How does a small protein grip a surface made of strands and loops crowded with charged side chains? That is the problem this site on mycothiol acetyltransferase poses. Burying a charge costs it its water, and an exposed strand edge offers hydrogen bonds only to a partner that lines up with it.

Target sequence: MTAPLEVRDARVEDADAVASIHVRSWRAAYRGLIDQEVLDSLSIPERAANWRRFIAEPLPTSLGILVAVRDGAVLGWASLGSGRDVDGVDDGEVYGIYADPDAWSTGVGRALLTAAEERIVDAGHTRAYLWVLDGNDRADAFYARQSWELDGATKIDERAGFTLREHRRMKMLAR

Starting binder, a 65-residue minibinder: MEKNAEEIVFVEDFKGKAYIRYRFPDGRPKVEKFKSWKELLKYRRKNIRYIIENGIRYRIIRYKR

Co-folded model of the target and the binder:
Amino acid sequence: MTAPLEVRDARVEDADAVASIHVRSWRAAYRGLIDQEVLDSLSIPERAANWRRFIAEPLPTSLGILVAVRDGAVLGWASLGSGRDVDGVDDGEVYGIYADPDAWSTGVGRALLTAAEERIVDAGHTRAYLWVLDGNDRADAFYARQSWELDGATKIDERAGFTLREHRRMKMLAR
Amino acid sequence: MEKNAEEIVFVEDFKGKAYIRYRFPDGRPKVEKFKSWKELLKYRRKNIRYIIENGIRYRIIRYKR
Repeated sequence: MTAPLEVRDARVEDADAVASIHVRSWRAAYRGLIDQEVLDSLSIPERAANWRRFIAEPLPTSLGILVAVRDGAVLGWASLGSGRDVDGVDDGEVYGIYADPDAWSTGVGRALLTAAEERIVDAGHTRAYLWVLDGNDRADAFYARQSWELDGATKIDERAGFTLREHRRMKMLAR
Repeated sequence: MEKNAEEIVFVEDFKGKAYIRYRFPDGRPKVEKFKSWKELLKYRRKNIRYIIENGIRYRIIRYKR
């Protein structure tokens, strides 16, 4: 029997594990979707420094940074809060969910998403949304199985050095 | 343009409204609205060299439904 998976608020001491999962999950999940040069340039130390800051001083929109833990090891993380997009100011938003690639298909993503949905409901939102990178079939299938449905919205997010094309999924959580 | 911003986001929303979202080093946000995406693009063209030369992060986000 596998040890139980626990979801809890991130602590500053989790920052290195969160950063490692961030970089490793991006490299695994976005191969072929984001330029390899961009993926190769990701820095765990730089990400860890950023995560320490965000965990210590959460953004005003944040409703939490969650980690999934088993046997003392952080296996995934989620960040969530109030909607950041103009048409979603009254909605909750899942900013990101990532599991260590070695822990994919072990329930980590589902546990994190369930906890994020509960947190969003507890904050008073009845609807939540998230963005999925175009071509990320694994994420699309995962969110569809959790009853997150395409809402027809897309965006092009142009940054220095690369462009993200994303589509949105939405879920009614409570009335 | 807010020259002391650390990040500038040029946005066209779902209704076609154009605006800039600024973020300052102290975390303070600011929004500057434009009459149209075309007007915002004119503003971007006038200022993009300064933005790049001074290391200000920028994004261009266009929403569609």

All structures and outcomes here are model predictions, and experiments might show something different. Every mutation is in the binder, and each design is compared with the template, the best design so far.

Q: What follows from proline in place of Phe14, a loop residue resting on target Asp87 and Ala153, and phenylalanine in place of Arg44, a helix residue without steady target contact?

A: The design comes out far behind in the prediction, with no reliable binding position. Losing the aromatic ring may empty a useful contact, though either mutation could be responsible.

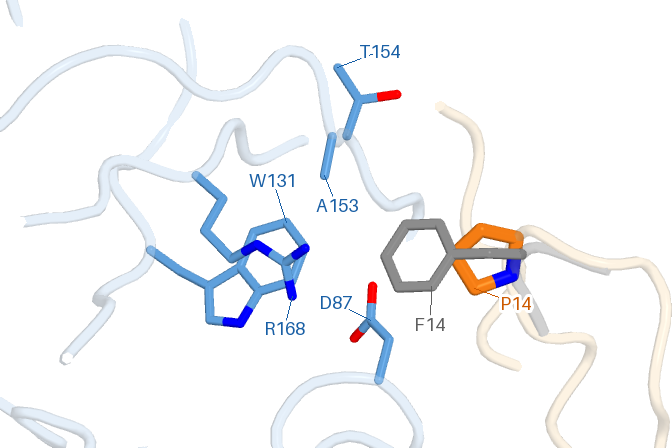
Proline in place of Phe14 near target Asp87 and Ala153, with the old side chain gray, the new one orange and target residues blue. Here and below, any dashes link polar atoms that lie close in one sampled model; the text follows the consensus of the predictions, so the two can differ.

Q: In the binder's fourth strand, Arg59 forms a salt bridge with target Asp157, and Ile60 bonds backbone to backbone with target Glu158. What about lysine in place of Arg59 and arginine in place of Ile60?

A: The prediction puts this far behind, and the docking becomes uncertain. Lysine keeps the charge but lacks arginine's broad hydrogen-bonding head, which may matter here.

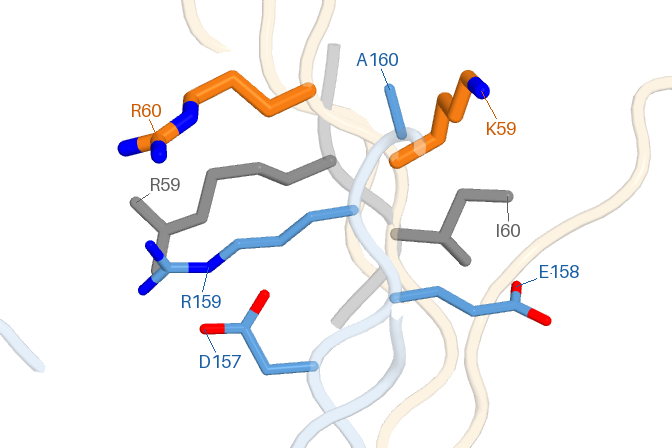
Lys59 and Arg60, overlaid on the template's pose, beside target Asp157, Glu158 and Arg159.

Q: Tyr63 hydrogen-bonds to target Asp85 and lies against target Trp131 and Lys155, while Lys64 pairs with the backbone of target Thr154. How does arginine in place of each fare?

A: It falls far behind in the prediction, with no trustworthy placement. Arg64 could keep a backbone bond, so the lost tyrosine ring is the likelier cause.

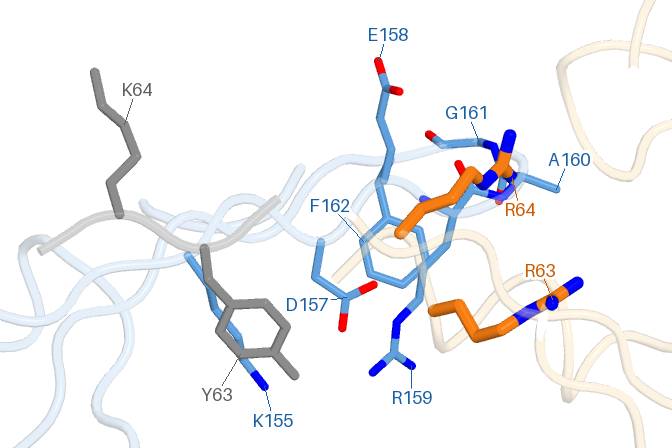
Arg63 and Arg64, overlaid on the template's pose, near target Lys155, Asp157 and Glu158.

Q: What about tyrosine in place of Phe14, glutamate in place of Arg62 and tryptophan in place of Tyr63? The rings touch the target as above, and Arg62 bonds to the backbone of target Ile156.

A: This design comes out far behind, its predicted position unsettled. Tryptophan is bulkier and lacks tyrosine's hydroxyl, but the charge reversal at 62 could also contribute.

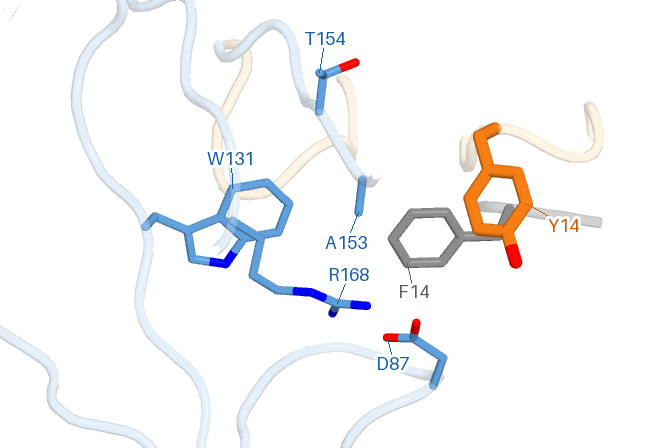
Tyr14, overlaid on the template's pose, near target Asp87, Ala153 and Arg168.

Q: Ile8 and Val11, in the first strand, have no steady target contact. What comes of valine in place of Ile8 and isoleucine in place of Val11?

A: The pair comes out ahead in the prediction and becomes the template. Neither new residue engages the target, but Phe14 now also meets target Val86, perhaps through a small shift within the binder.

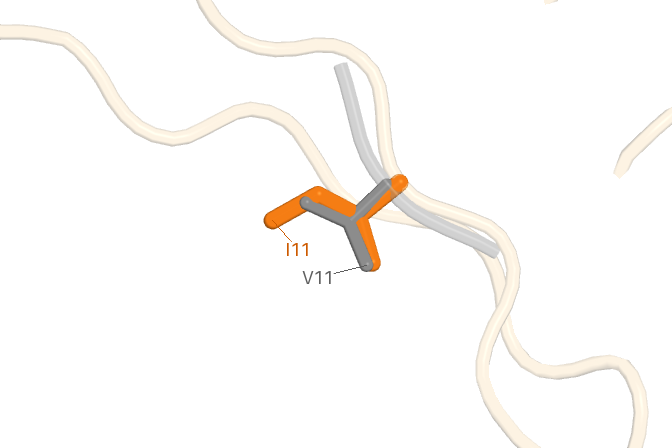
Isoleucine in place of Val11, with no target residue close enough to draw.

Q: First-strand Asp13 grazes target Val86, and the terminal Arg65 forms a salt bridge with target Asp87, close to target Arg168. What happens with glutamate in place of Asp13 and tryptophan in place of Arg65?

A: The result is far behind in the prediction, without a dependable pose. Tryptophan cannot supply the salt bridge, a plausible cause.

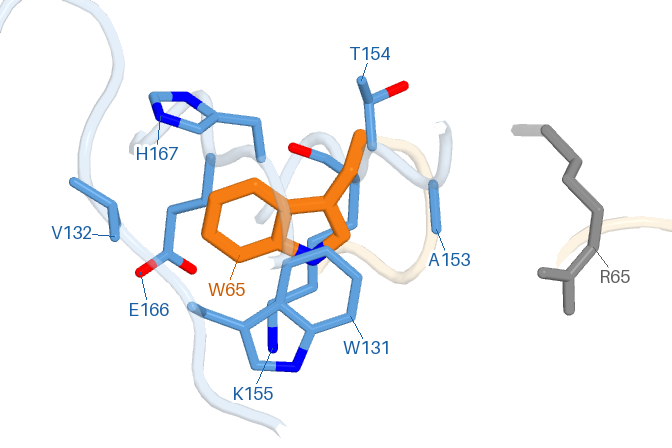
Trp65, overlaid on the template's pose, near target Trp131, Ala153 and Thr154.

Q: What about methionine in place of Tyr19, isoleucine in place of Arg23 and leucine in place of Ile52? Second-strand Tyr19 brushes target Val86; Arg23, in that strand, and Ile52, in the helix, lack steady contacts.

A: The prediction places this design ahead, making it the template. Met19 still only brushes target Val86 and the others stay clear, so the contacts leave the gain unexplained.

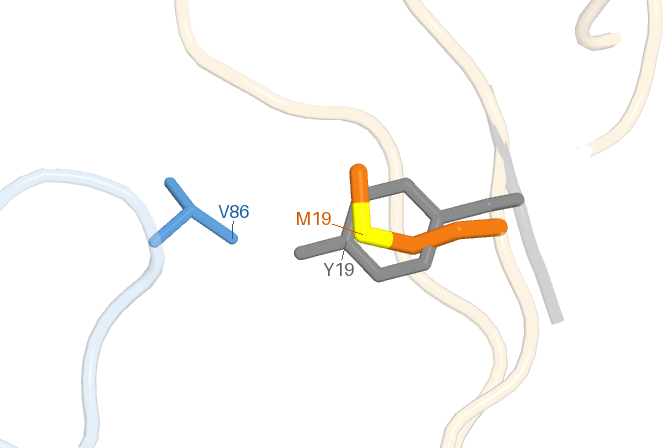
Methionine in place of Tyr19 beside target Val86.

Q: Asp13 and Tyr63 now both lean on target Val86, with Tyr63 keeping its earlier partners. How do methionine in place of Asp13 and histidine in place of Tyr63 fare?

A: They come out far behind in the prediction, with no clear docking. Histidine may be too short to reach target Asp85 as tyrosine does, though Met13 may share the blame.

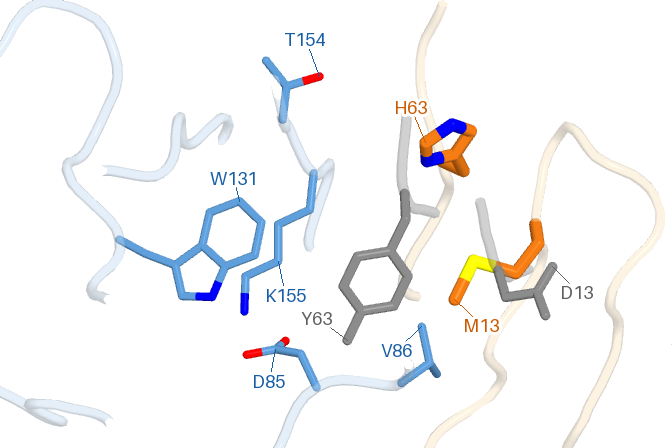
His63 and Met13, overlaid on the template's pose, near target Asp85, Val86 and Trp131.

Q: Gly27 skims target Leu59, while Arg59 and Arg65 pair with target Asp157 and Asp87. What follows from tyrosine in place of Gly27, glutamine in place of Arg59 and asparagine in place of Arg65?

A: This lands far behind, and the predicted placement is unreliable. Neutral amides cannot form those salt bridges, and tyrosine may crowd the glycine's space.

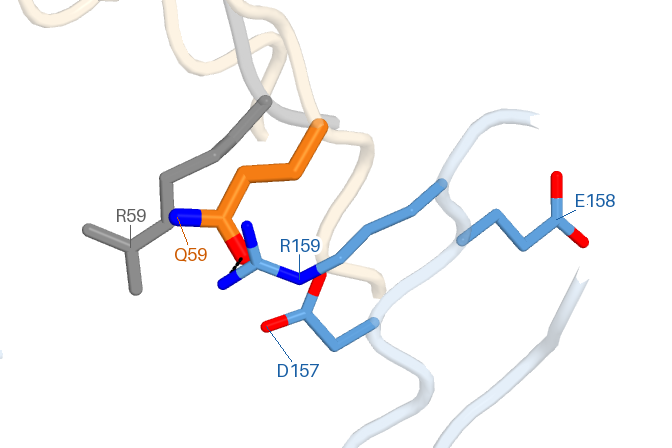
Glutamine in place of Arg59 near target Asp157, Glu158 and Arg159.

Q: Ile61 sits against target Lys155 and Asp157, and Lys64 bonds to the backbone of target Thr154. What about leucine in place of Ile61 and glutamate in place of Lys64?

A: The design comes out behind in the prediction. Both positions keep their contacts, so the cause may be leucine's weaker preference for strands or the reversed charge.

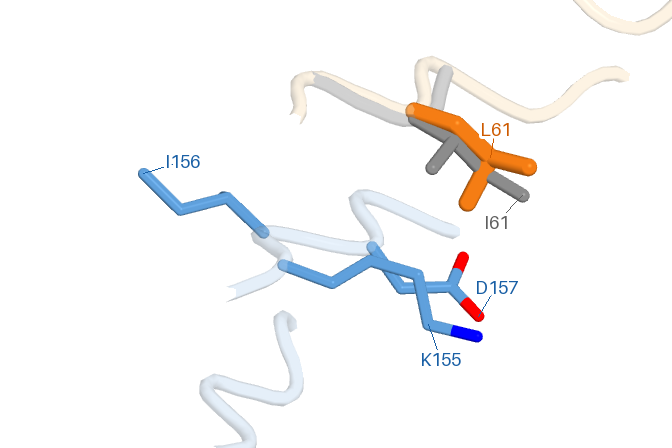
Leucine in place of Ile61 beside target Lys155, Ile156 and Asp157.

Q: Arg62 pairs with the backbone of target Ile156, and Arg65 with the charge of target Asp87. What do tyrosine in place of Arg62 and tryptophan in place of Arg65 bring?

A: The prediction leaves them far behind, with the pose in doubt. Both designs carrying Trp65 behave this way, which suggests it fits poorly, although it is never tested alone.

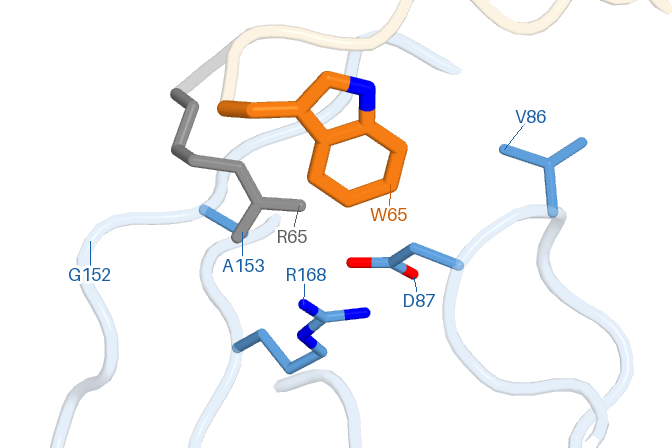
Tryptophan in place of Arg65 near target Asp87, Ala153 and Arg168.

Q: Ala5, in a loop, and Leu41, in the helix, make no lasting target contact. How do valine in place of Ala5 and methionine in place of Leu41 fare?

A: They come out ahead in the prediction and join the template. Neither gains a contact, so the effect may lie within the binder's own fold.

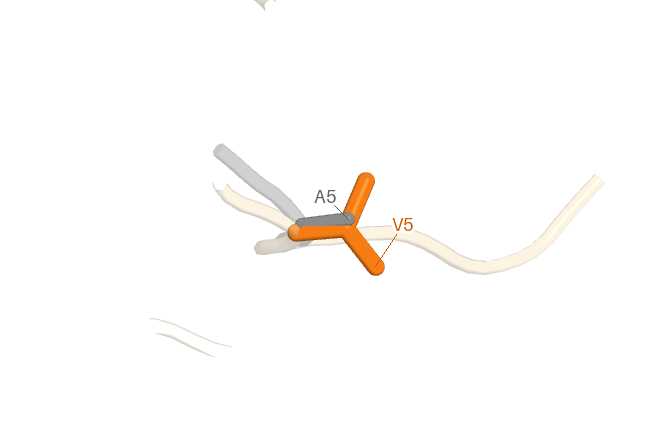
Valine in place of Ala5, with no target residue close enough to draw.

Q: What about tyrosine in place of Phe14, proline in place of Gly27 and serine in place of Arg65? Phe14 covers target Val86, Asp87 and Ala153, Gly27 skims target Leu59 and Pro60, and Arg65 holds target Asp87.

A: Together they finish far behind in the prediction. Tyr14 keeps the ring's contacts and adds hydrogen bonds to target Asp87 and Arg168, Pro27 meets target Pro60, and Ser65 only grazes target Gly152 and Ala153. The lost salt bridge, or proline straining the third strand, may outweigh the additions.

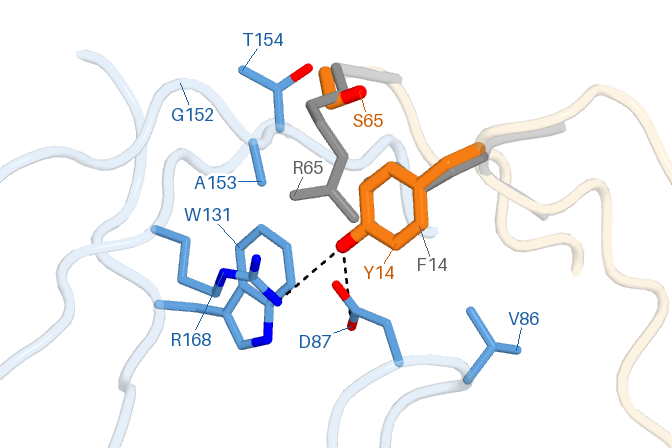
Tyr14 and Ser65 near target Asp87, Ala153 and Arg168.

Q: Glu6 and Arg65 form salt bridges with target Arg53 and Asp87, and Ile60 lies along target Glu158. What follows from glutamine in place of both Glu6 and Arg65, with arginine in place of Ile60?

A: In the prediction, this comes out behind. Arg60 keeps isoleucine's contacts, Gln6 loses touch, and Gln65 rests on target Ala153. The missing salt bridges are the likely cost.

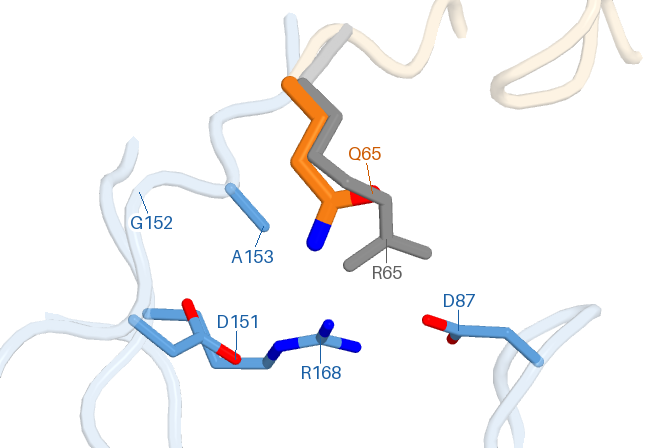
Glutamine in place of Arg65 near target Asp87, Ala153 and Arg168.

Q: Lys15, in a loop, and Glu32, in the third strand, have no steady target partners. What about aspartate in place of Lys15 and lysine in place of Glu32?

A: The design comes out about level in the prediction, and the template stays. Both reversed charges remain off the interface, probably explaining the indifference.

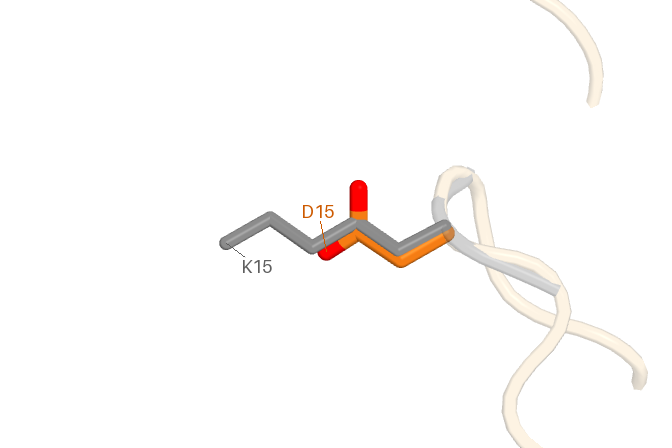
Aspartate in place of Lys15, with no target residue close enough to draw.

Q: Second-strand Ile20 also lacks steady contact. How does valine in place of Ile20 fare alongside lysine in place of Glu32?

A: The prediction is essentially unchanged, so neither is kept. Neither engages the target, and valine presumably preserves the strand.

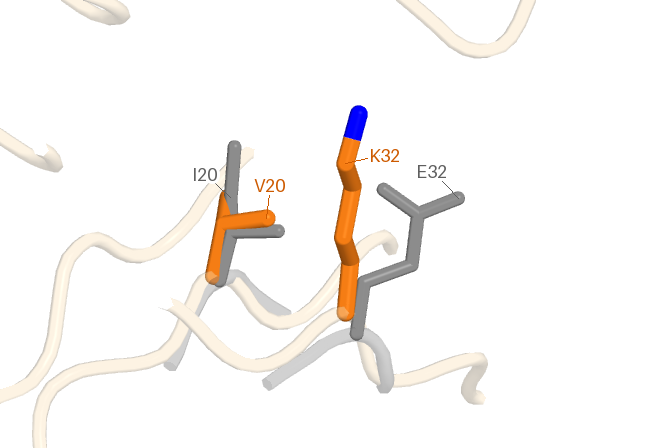
Val20 and Lys32, with no target residue close enough to draw.

The best design carries Val5, Val8, Ile11, Met19, Ile23, Met41 and Leu52. It comes out far ahead of the start in the prediction, with a confidently modelled interface.

Final binder sequence: MEKNVEEVVFIEDFKGKAMIRYIFPDGRPKVEKFKSWKELMKYRRKNIRYILENGIRYRIIRYKR

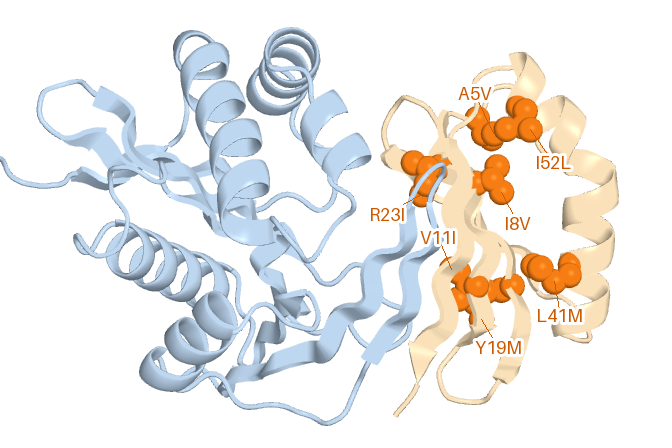
The final complex, target pale blue and binder pale orange, with side chains that differ from the start as orange spheres.

For this target, the predictions favor a binder strand whose positions 60, 62 and 64 pair with the backbone of target Glu158, Ile156 and Thr154, with isoleucine at 61 against target Lys155. They favor arginines at 59 and 65 for target Asp157 and Asp87, and glutamate at 6 for target Arg53. Tyrosine at 63 bonds to target Asp85 while touching target Trp131, phenylalanine at 14 covers target Val86 and Ala153, and Arg21 bonds to the backbone of target Arg84.

The predictions argue against giving up those salt bridges or replacing Tyr63, though mutations always come in groups, so individual blame is inferred. The predicted gains come from hydrophobic substitutions at or beyond the rim of the interface, with its core left intact.